Researcher: The target is a CpXC domain-containing protein from Thermococcus sp. 21S7.

Target sequence: MSSSFVECKILSIKVPVKCLKCGNTFEVDAWIADEQTTEIKDMGPEVQRIIEYDGECPKCGNHLYFEIYSWEYPPGFLEEIEIDHKEGIDFT

Starting nanobody, numbered sequentially: EVKLVESGGGLVQPGGSLRLSCAASGSILLMFSGGWYRQTPGKQRDLVADITLFGSTNYGDSVKGRFTISRDNTKNTVYLQMNSLKPEDTAVYYCYGEFLGGETYWGQGTQVTVSS

Here is the predicted structure of the unmutated complex.
Amino acid sequence: MSSSFVECKILSIKVPVKCLKCGNTFEVDAWIADEQTTEIKDMGPEVQRIIEYDGECPKCGNHLYFEIYSWEYPPGFLEEIEIDHKEGIDFT
Amino acid sequence: EVKLVESGGGLVQPGGSLRLSCAASGSILLMFSGGWYRQTPGKQRDLVADITLFGSTNYGDSVKGRFTISRDNTKNTVYLQMNSLKPEDTAVYYCYGEFLGGETYWGQGTQVTVSS
């Protein structure tokens, strides 16, 4: 069995954010909390991913949280990106 | 506001290689997908390649096996390695990117000329 998934498995991504309490801007390590095929359509699968972060501002300690949904269809094209929930942050 | 800057185009002989870069500037918004289209005068823009934040890729049929798209997630930069270039690859190459918030941006284009 080939190990071809090593380069295609992204478990975390860097997301630039702004803390709404103190205004500090920095990158967080958000991670892919879920990945599933929601439907198989004419040009292949539609894949939903949930990207999450839960942590604190390194400058002021404010609680930071977000949840982003993405849908990929057809393969290689992001059909939709939705910020489902966020606390304490904004995306710059 | 996001601005996309292409680089790496030029004149090359058939069989040669070029590497294109597309870098986002003006904002630190995360690019969720990006890629390249190309256009010759009098024709429609054709997909060359695109890549998502998650590593999924898609290629135009005429470039499969010769071109490789990649990205550096830490720099919001997309690269196109073009090998085994043919005169038919001569075109203006436009990068594009889709960003958090749903906005899509296009570069101004870079000329690639493959001529003996």
């Amino acid at each position: 069995m080939s190990s071809s998934f090593v380069e295609c498995k992204i478990l975390s991504i860097k997301v630039p954010v702004k803390c709404l309490k103190c205004g500090n801007t920095f990158e967080v390590d958000a991670w892919i909390a879920d990945e599933q095929t929601t439907e198989i359509k004419d040009m292949g699968p539609e894949v939903q991913r949930i990207i999450e972060y839960d942590g604190e501002c390194p400058k002021c300690g404010n609680h930071l949280y977000f949840e982003i949904y993405s849908w990929e269809y057809p393969p290689g094209f992001l059909e939709e990106i939705e910020i489902d929930h966020k606390e304490g942050i904004d995306f710059t | 506001e996001v601005k996309l800057v292409e680089s790496g185009g030029g004149l090359v002989q058939p069989g040669g290689s070029l590497r294109l870069s597309c870098a986002a500037s003006g904002s630190i918004l995360l690019m969720f997908s990006g890629g390249w289209y190309r256009q010759t005068p009098g024709k429609q823009r054709d997909l060359v390649a695109d890549i998502t934040l998650f590593g999924s890729t898609n290629y135009g049929d005429s470039v499969k096996g010769r071109f490789t798209i990649s990205r550096d997630n830490t720099k919001n930069t997309v690269y196109l390695q073009m090998n085994s270039l043919k005169p038919e690859d001569t075109a203006v190459y436009y990068c594009y990117g889709e960003f958090l918030g749903g906005e899509t941006y296009w570069g101004q284009g870079t000329q690639v000329t493959v001529s003996s």

Modeller: All structures and binding effects here are model predictions, and experiments might show otherwise.

Researcher: Is it true that Phe32→Leu and Ser33→Asn in the nanobody's CDR1 would leave binding unaffected?

Modeller: No, predicted binding rises. Leu32 keeps only target Ile81 from phenylalanine's broad patch, and binder Leu100 loses target Ile68. But where serine only touched target Leu78, Asn33 also meets Phe77 and hydrogen-bonds to Leu78's backbone. That bond may outweigh the lost packing, though neither substitution is isolated. This variant becomes the parent.

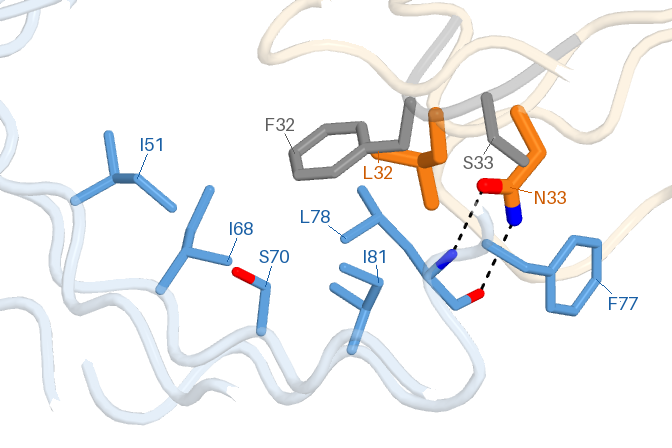
Phe32→Leu and Ser33→Asn near target Phe77, Leu78 and Ile81, with old side chains gray, new ones orange and target residues blue. In every panel, a dashed line is a polar contact in that particular model; the text follows the consensus of the predictions, so the two can differ.

Researcher: Is Asn58→Leu, in CDR2, a gain, a loss or neutral?

Modeller: A large predicted gain. Asparagine only grazes the target's Pro75–Gly76 loop, whereas leucine packs against Gly76. Glycine leaves its backbone exposed, and leucine's shape probably suits that surface. Leu58 is carried forward.

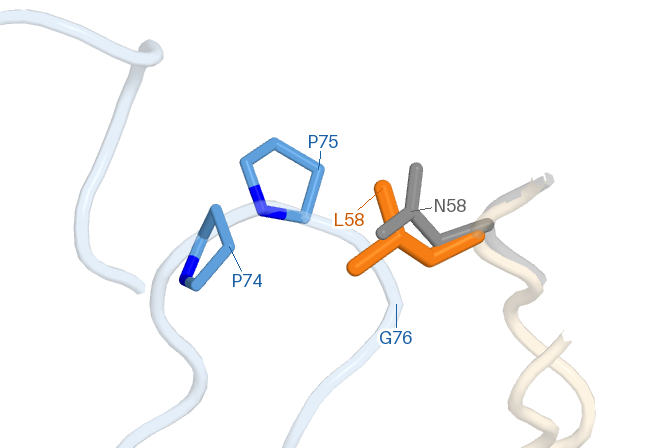
Asn58→Leu beside target Pro74, Pro75 and Gly76.

Researcher: Is the variant with Leu30→Ile, Asn33→His and Leu58→Phe a stronger binder?

Modeller: No, it is predicted to be much weaker, with no reliable placement on the target. The parent's Leu30 rests on target Val15 and Pro16, Asn33 supplies a backbone bond, and Leu58 covers target Gly76. All three change shape together, so I can't single one out.

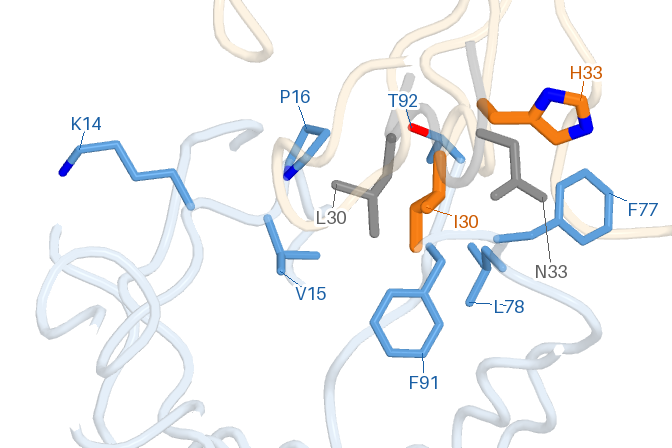
Leu30→Ile and Asn33→His near target Val15, Pro16, Phe77 and Leu78.

Researcher: With Thr52→Ile and Phe54→Trp in CDR2, would the nanobody lose grip?

Modeller: Yes, its modelled grip loosens sharply. Ile52 keeps threonine's contacts and adds target Glu72, but binder Ser56 loses its hydrogen bond to that glutamate. Trp54 loses target Ile32 and Ser70. Despite small additions elsewhere, the extra bulk may unseat the loop, and burying a carboxylate against isoleucine could be costly.

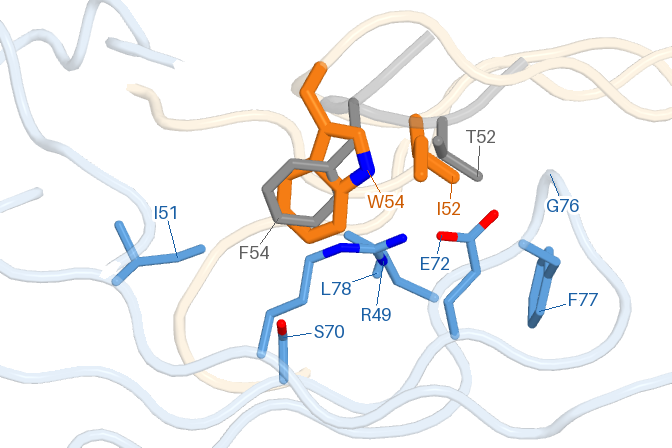
Phe54→Trp and Thr52→Ile near target Arg49, Ile51, Ser70 and Glu72.

Researcher: Would Thr52→Val, Ser56→Lys and Thr57→Val leave binding unchanged?

Modeller: No, predicted binding drops steeply, and no convincing complex emerges. Thr52 lies against target Gly76, Phe77 and Leu78, Ser56 bonds to target Glu72, and Thr57 hardly reaches the target. Lysine might seem suited to glutamate, but it is far longer than serine, and the set removes three hydroxyls. The cause stays unresolved.

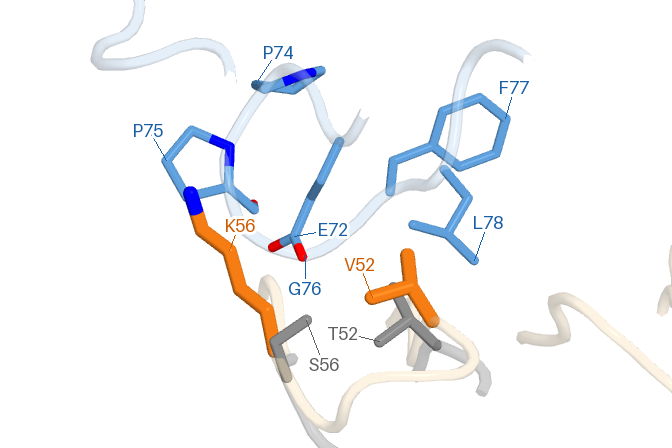
Thr52→Val and Ser56→Lys near target Glu72 and Gly76, with the variant laid onto the parent's pose.

Researcher: How would you label Leu30→Phe with Phe54→Tyr?

Modeller: A predicted loss. Tyr54 keeps most of phenylalanine's packing and hydrogen-bonds to target Ser70. Phe30 retains target Val15 but trades Pro16 for Ile68, while binder Leu29 shifts from target Thr92 to Pro16 and Glu27. That CDR1 rearrangement may cost more than the new bond provides.

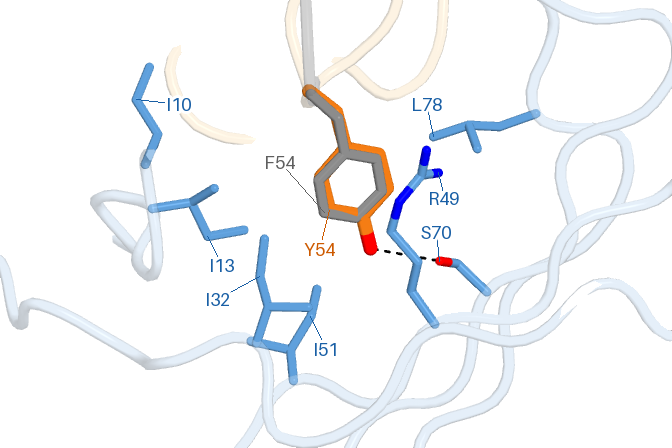
Phe54→Tyr among target Ile13, Ile32, Arg49, Ile51, Ser70 and Leu78.

Researcher: Do Ile28→Asn and Leu32→Phe make a stronger binder?

Modeller: No, it is predicted to bind about as well. Position 28 exchanges a backbone bond to target Thr92 for packing and a bond to Phe91's backbone. Phe32 adds target Leu78, and binder Leu100 regains target Ile68, but binder Leu29 and Leu30 lose target Thr92 and Pro16, respectively. The changes seem to cancel, and the parent stays.

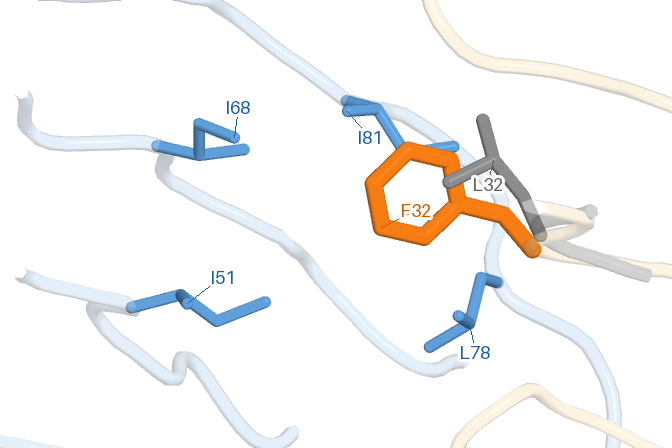
Leu32→Phe near target Ile51, Ile68, Leu78 and Ile81.

Researcher: Would Ile28→Thr with Asn33→Asp loosen the grip?

Modeller: Yes, considerably, in the prediction. Thr28 still bonds to target Thr92. Asp33 keeps the bond to target Leu78's backbone but loses Phe77. A negative charge beside these hydrophobic residues may be costly to strip of water, though threonine could contribute too.

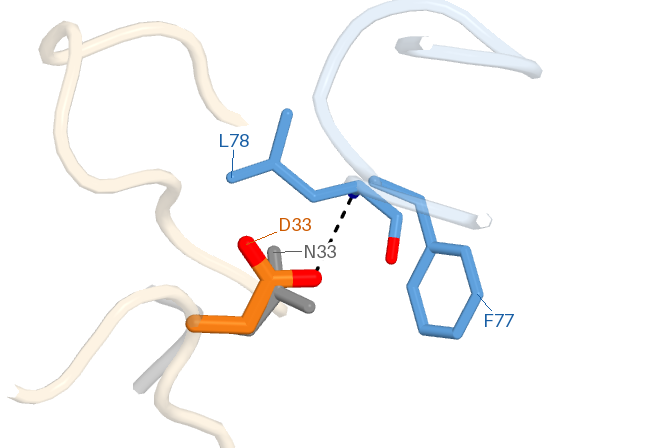
Asn33→Asp beside target Phe77 and Leu78.

Researcher: Is it true that Leu58→Ile would make no difference?

Modeller: No, predicted binding drops. Both side chains pack against target Gly76, so the contacts don't explain it. Isoleucine branches closer to the backbone and may fit less comfortably.

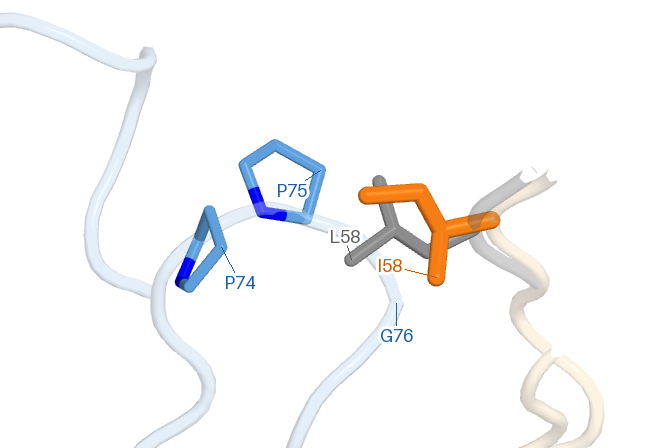
Leu58→Ile beside target Pro74, Pro75 and Gly76.

Researcher: Gain, loss or neutral for Leu29→His, Asp50→Tyr and Phe54→Tyr?

Modeller: A large predicted loss, with no dependable binding position. In the parent, Leu29 touches target Thr92 and Asp50 just brushes target Gly76 and Phe77. Tyr54 has already fitted in another variant, so I suspect the more polar His29 or the bulky Tyr50.

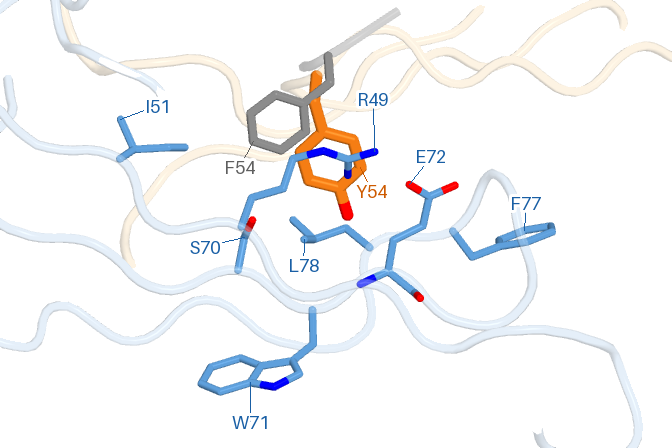
Phe54→Tyr near target Arg49, Ile51, Ser70 and Leu78.

Researcher: Does the nanobody bind more strongly with Leu30→Tyr, Asn33→Leu and Ser56→Asn?

Modeller: No, it is expected to be far weaker, and its placement is again uncertain. Leucine's side chain cannot reproduce Asn33's bond to target Leu78, tyrosine may crowd target Val15 and Pro16, and asparagine alters the partner of target Glu72. Any of these could matter.

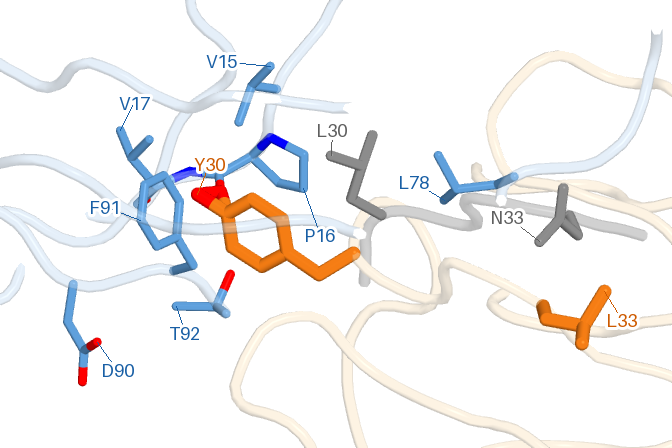
Leu30→Tyr and Asn33→Leu near target Val15, Pro16 and Leu78.

Researcher: Would it lose grip with Asp50→Asn, Phe54→Tyr and, in CDR3, Leu100→Ile?

Modeller: No, its predicted grip tightens. Aspartate made little contact, but Asn50's amide can donate a hydrogen bond: it engages target Gly76's backbone and packs against Phe77. Tyr54 gives up target Ile13 but bonds to Ser70. Ile100 keeps leucine's contacts with target Ile83 and Phe91. The new bonds plausibly help, but Tyr54 also appears in losing variants, so the credit belongs to the set. This is the new parent.

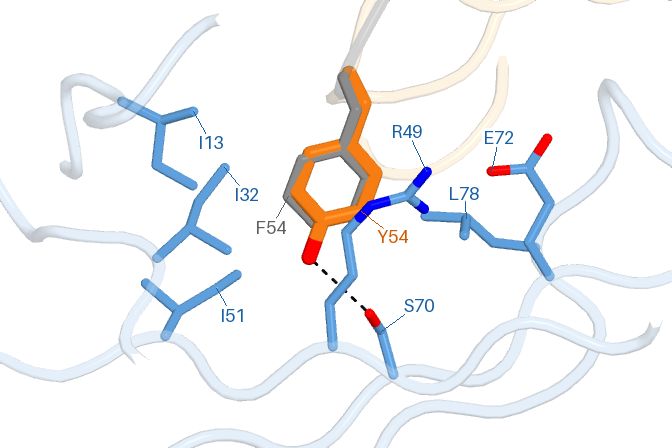
Phe54→Tyr near target Ile32, Arg49, Ile51, Ser70 and Leu78.

Researcher: Would binding be unaffected by Leu29→Trp and Leu58→Gly?

Modeller: No, computed binding falls a long way. Trp29 sits on target Pro16 instead of Thr92, and Gly58 scarcely reaches the target's Pro75–Gly76 loop. Removing the leucine that helped so much earlier is a likely cause, though tryptophan may add to it.

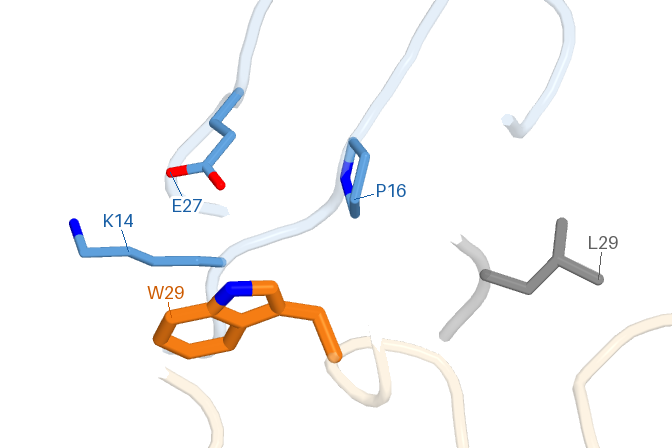
Leu29→Trp near target Lys14, Pro16 and Glu27, with the parent laid onto the new pose.

Researcher: How would you label Leu58→His?

Modeller: A loss, by prediction. Histidine keeps target Gly76 and adds Phe77. Binder Leu47 also reaches that phenylalanine, but binder Asn33 loses it. The polar ring may disturb packing that leucine supports, so extra contacts need not mean a better fit.

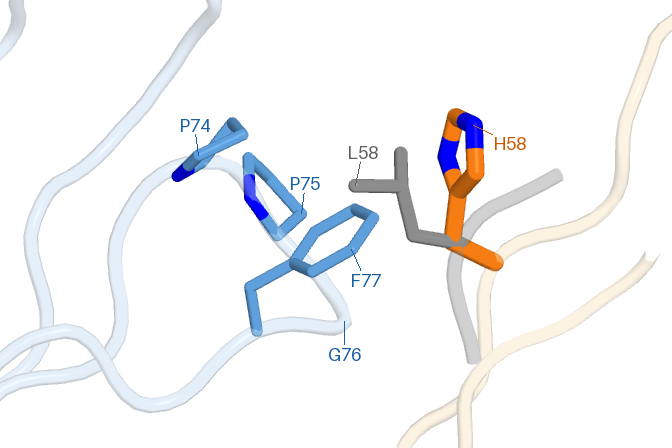
Leu58→His beside target Pro75, Gly76 and Phe77.

Researcher: Is the Glu98→Asp variant, in CDR3, stronger?

Modeller: No, its predicted binding is about the same. Glutamate skims target Phe77 and Leu78, and aspartate skims only Phe77. Shortening a peripheral side chain while keeping its charge apparently matters little. The parent keeps Glu98.

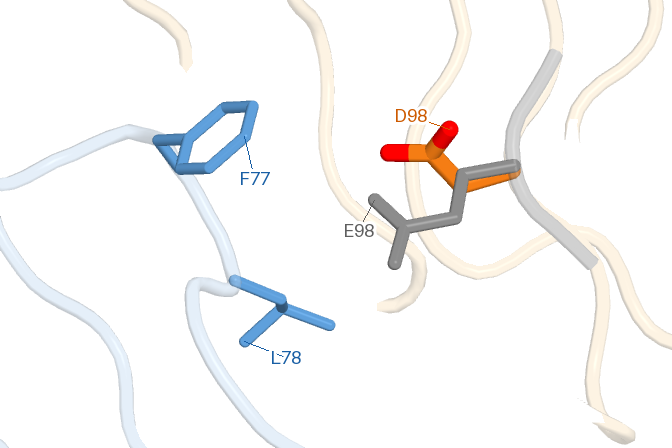
Glu98→Asp near target Phe77 and Leu78.

Researcher: Would Leu29→Ile with Asn33→Ser cost it grip?

Modeller: Yes, the modelled grip loosens. Ile29 leaves target Thr92 and only grazes Pro16. Ser33 still touches target Leu78 but loses the backbone bond and Phe77, while binder Ile100 loses target Ile83. This fits a useful role for Asn33 without isolating it.

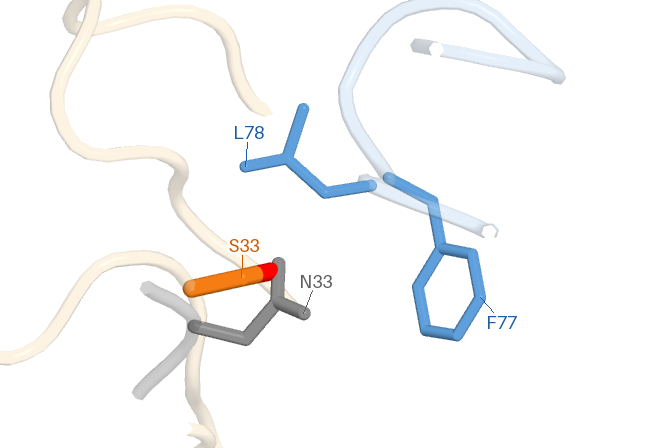
Asn33→Ser beside target Phe77 and Leu78.

Researcher: Is it true that Leu53→Phe, in CDR2, would leave binding as it is?

Modeller: No, predicted binding drops. Phenylalanine keeps target Ile13 and adds Ile51 and Leu78, so no lost contact explains it. Binder Tyr54 already covers those last two, and another ring may crowd the site.

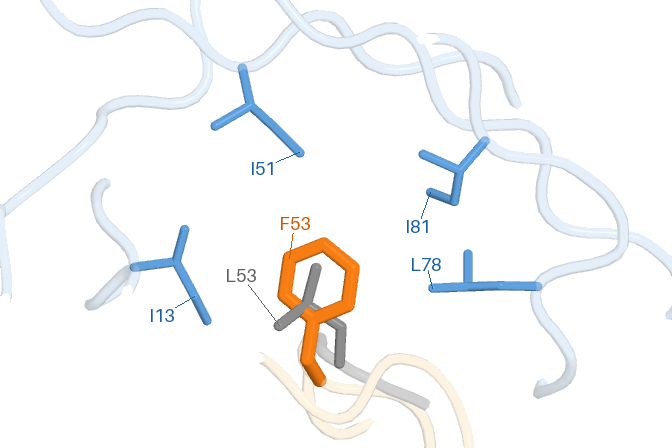
Leu53→Phe near target Ile13, Ile51, Leu78 and Ile81.

Researcher: Is Ile28→Phe with Tyr54→Leu a gain, a loss or neutral?

Modeller: A large predicted loss. Phe28 moves from target Pro16 to Thr25 and Thr92. Leu54 keeps target Arg49 and Ile51 and picks up Ile13, but loses Ile32, Leu78 and the Ser70 bond. Leucine probably fills this site less well than tyrosine, though the change at 28 may share the blame.

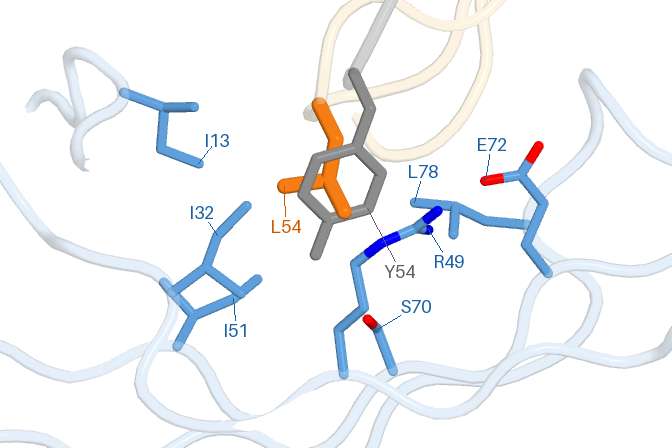
Tyr54→Leu near target Ile13, Ile32, Arg49, Ile51, Ser70 and Leu78.

Researcher: Which design comes out best overall?

Modeller: The parent from step 12, carrying Phe32→Leu, Ser33→Asn, Asp50→Asn, Phe54→Tyr, Asn58→Leu and Leu100→Ile. It is predicted to bind far better than the starting nanobody, with a confidently modelled interface.

Its sequence: EVKLVESGGGLVQPGGSLRLSCAASGSILLMLNGGWYRQTPGKQRDLVANITLYGSTLYGDSVKGRFTISRDNTKNTVYLQMNSLKPEDTAVYYCYGEFIGGETYWGQGTQVTVSS

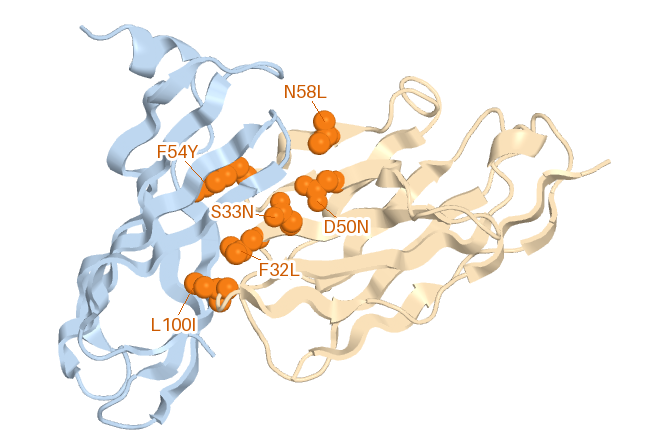
The whole final complex, with the target pale blue, the binder pale orange and side chains that differ from the start as orange spheres.

Researcher: What does this target want from a binder?

Modeller: The predictions favor closely fitted hydrophobic side chains with a few neutral hydrogen-bonding groups. The clearest preference is leucine at binder position 58, over target Gly76, where asparagine, isoleucine and histidine each do worse. At binder 53, against target Ile13, leucine beats phenylalanine.

The other preferences come from combined substitutions and are less certain. They favor asparagines at binder 33 and 50, bonding to the backbone of target Leu78 and Gly76, and small hydroxyl-bearing residues at 52 and 56, with Ser56 bonding to target Glu72. Binder 54 suits a single aromatic ring against target Ile32, Arg49, Ile51 and Leu78, with tyrosine also bonding to Ser70. Aliphatic side chains at binder 28 to 30 cover target Val15, Pro16 and Thr92, while those at 32 and 100 meet target Ile81, Ile83 and Phe91.

The predictions discourage larger rings at binder 29, 30, 53 and 58, tryptophan or leucine at 54, a negative charge at 33, and giving up the hydrogen bonds from 33 and 56. Extra bulk that adds contacts repeatedly fails to improve predicted binding.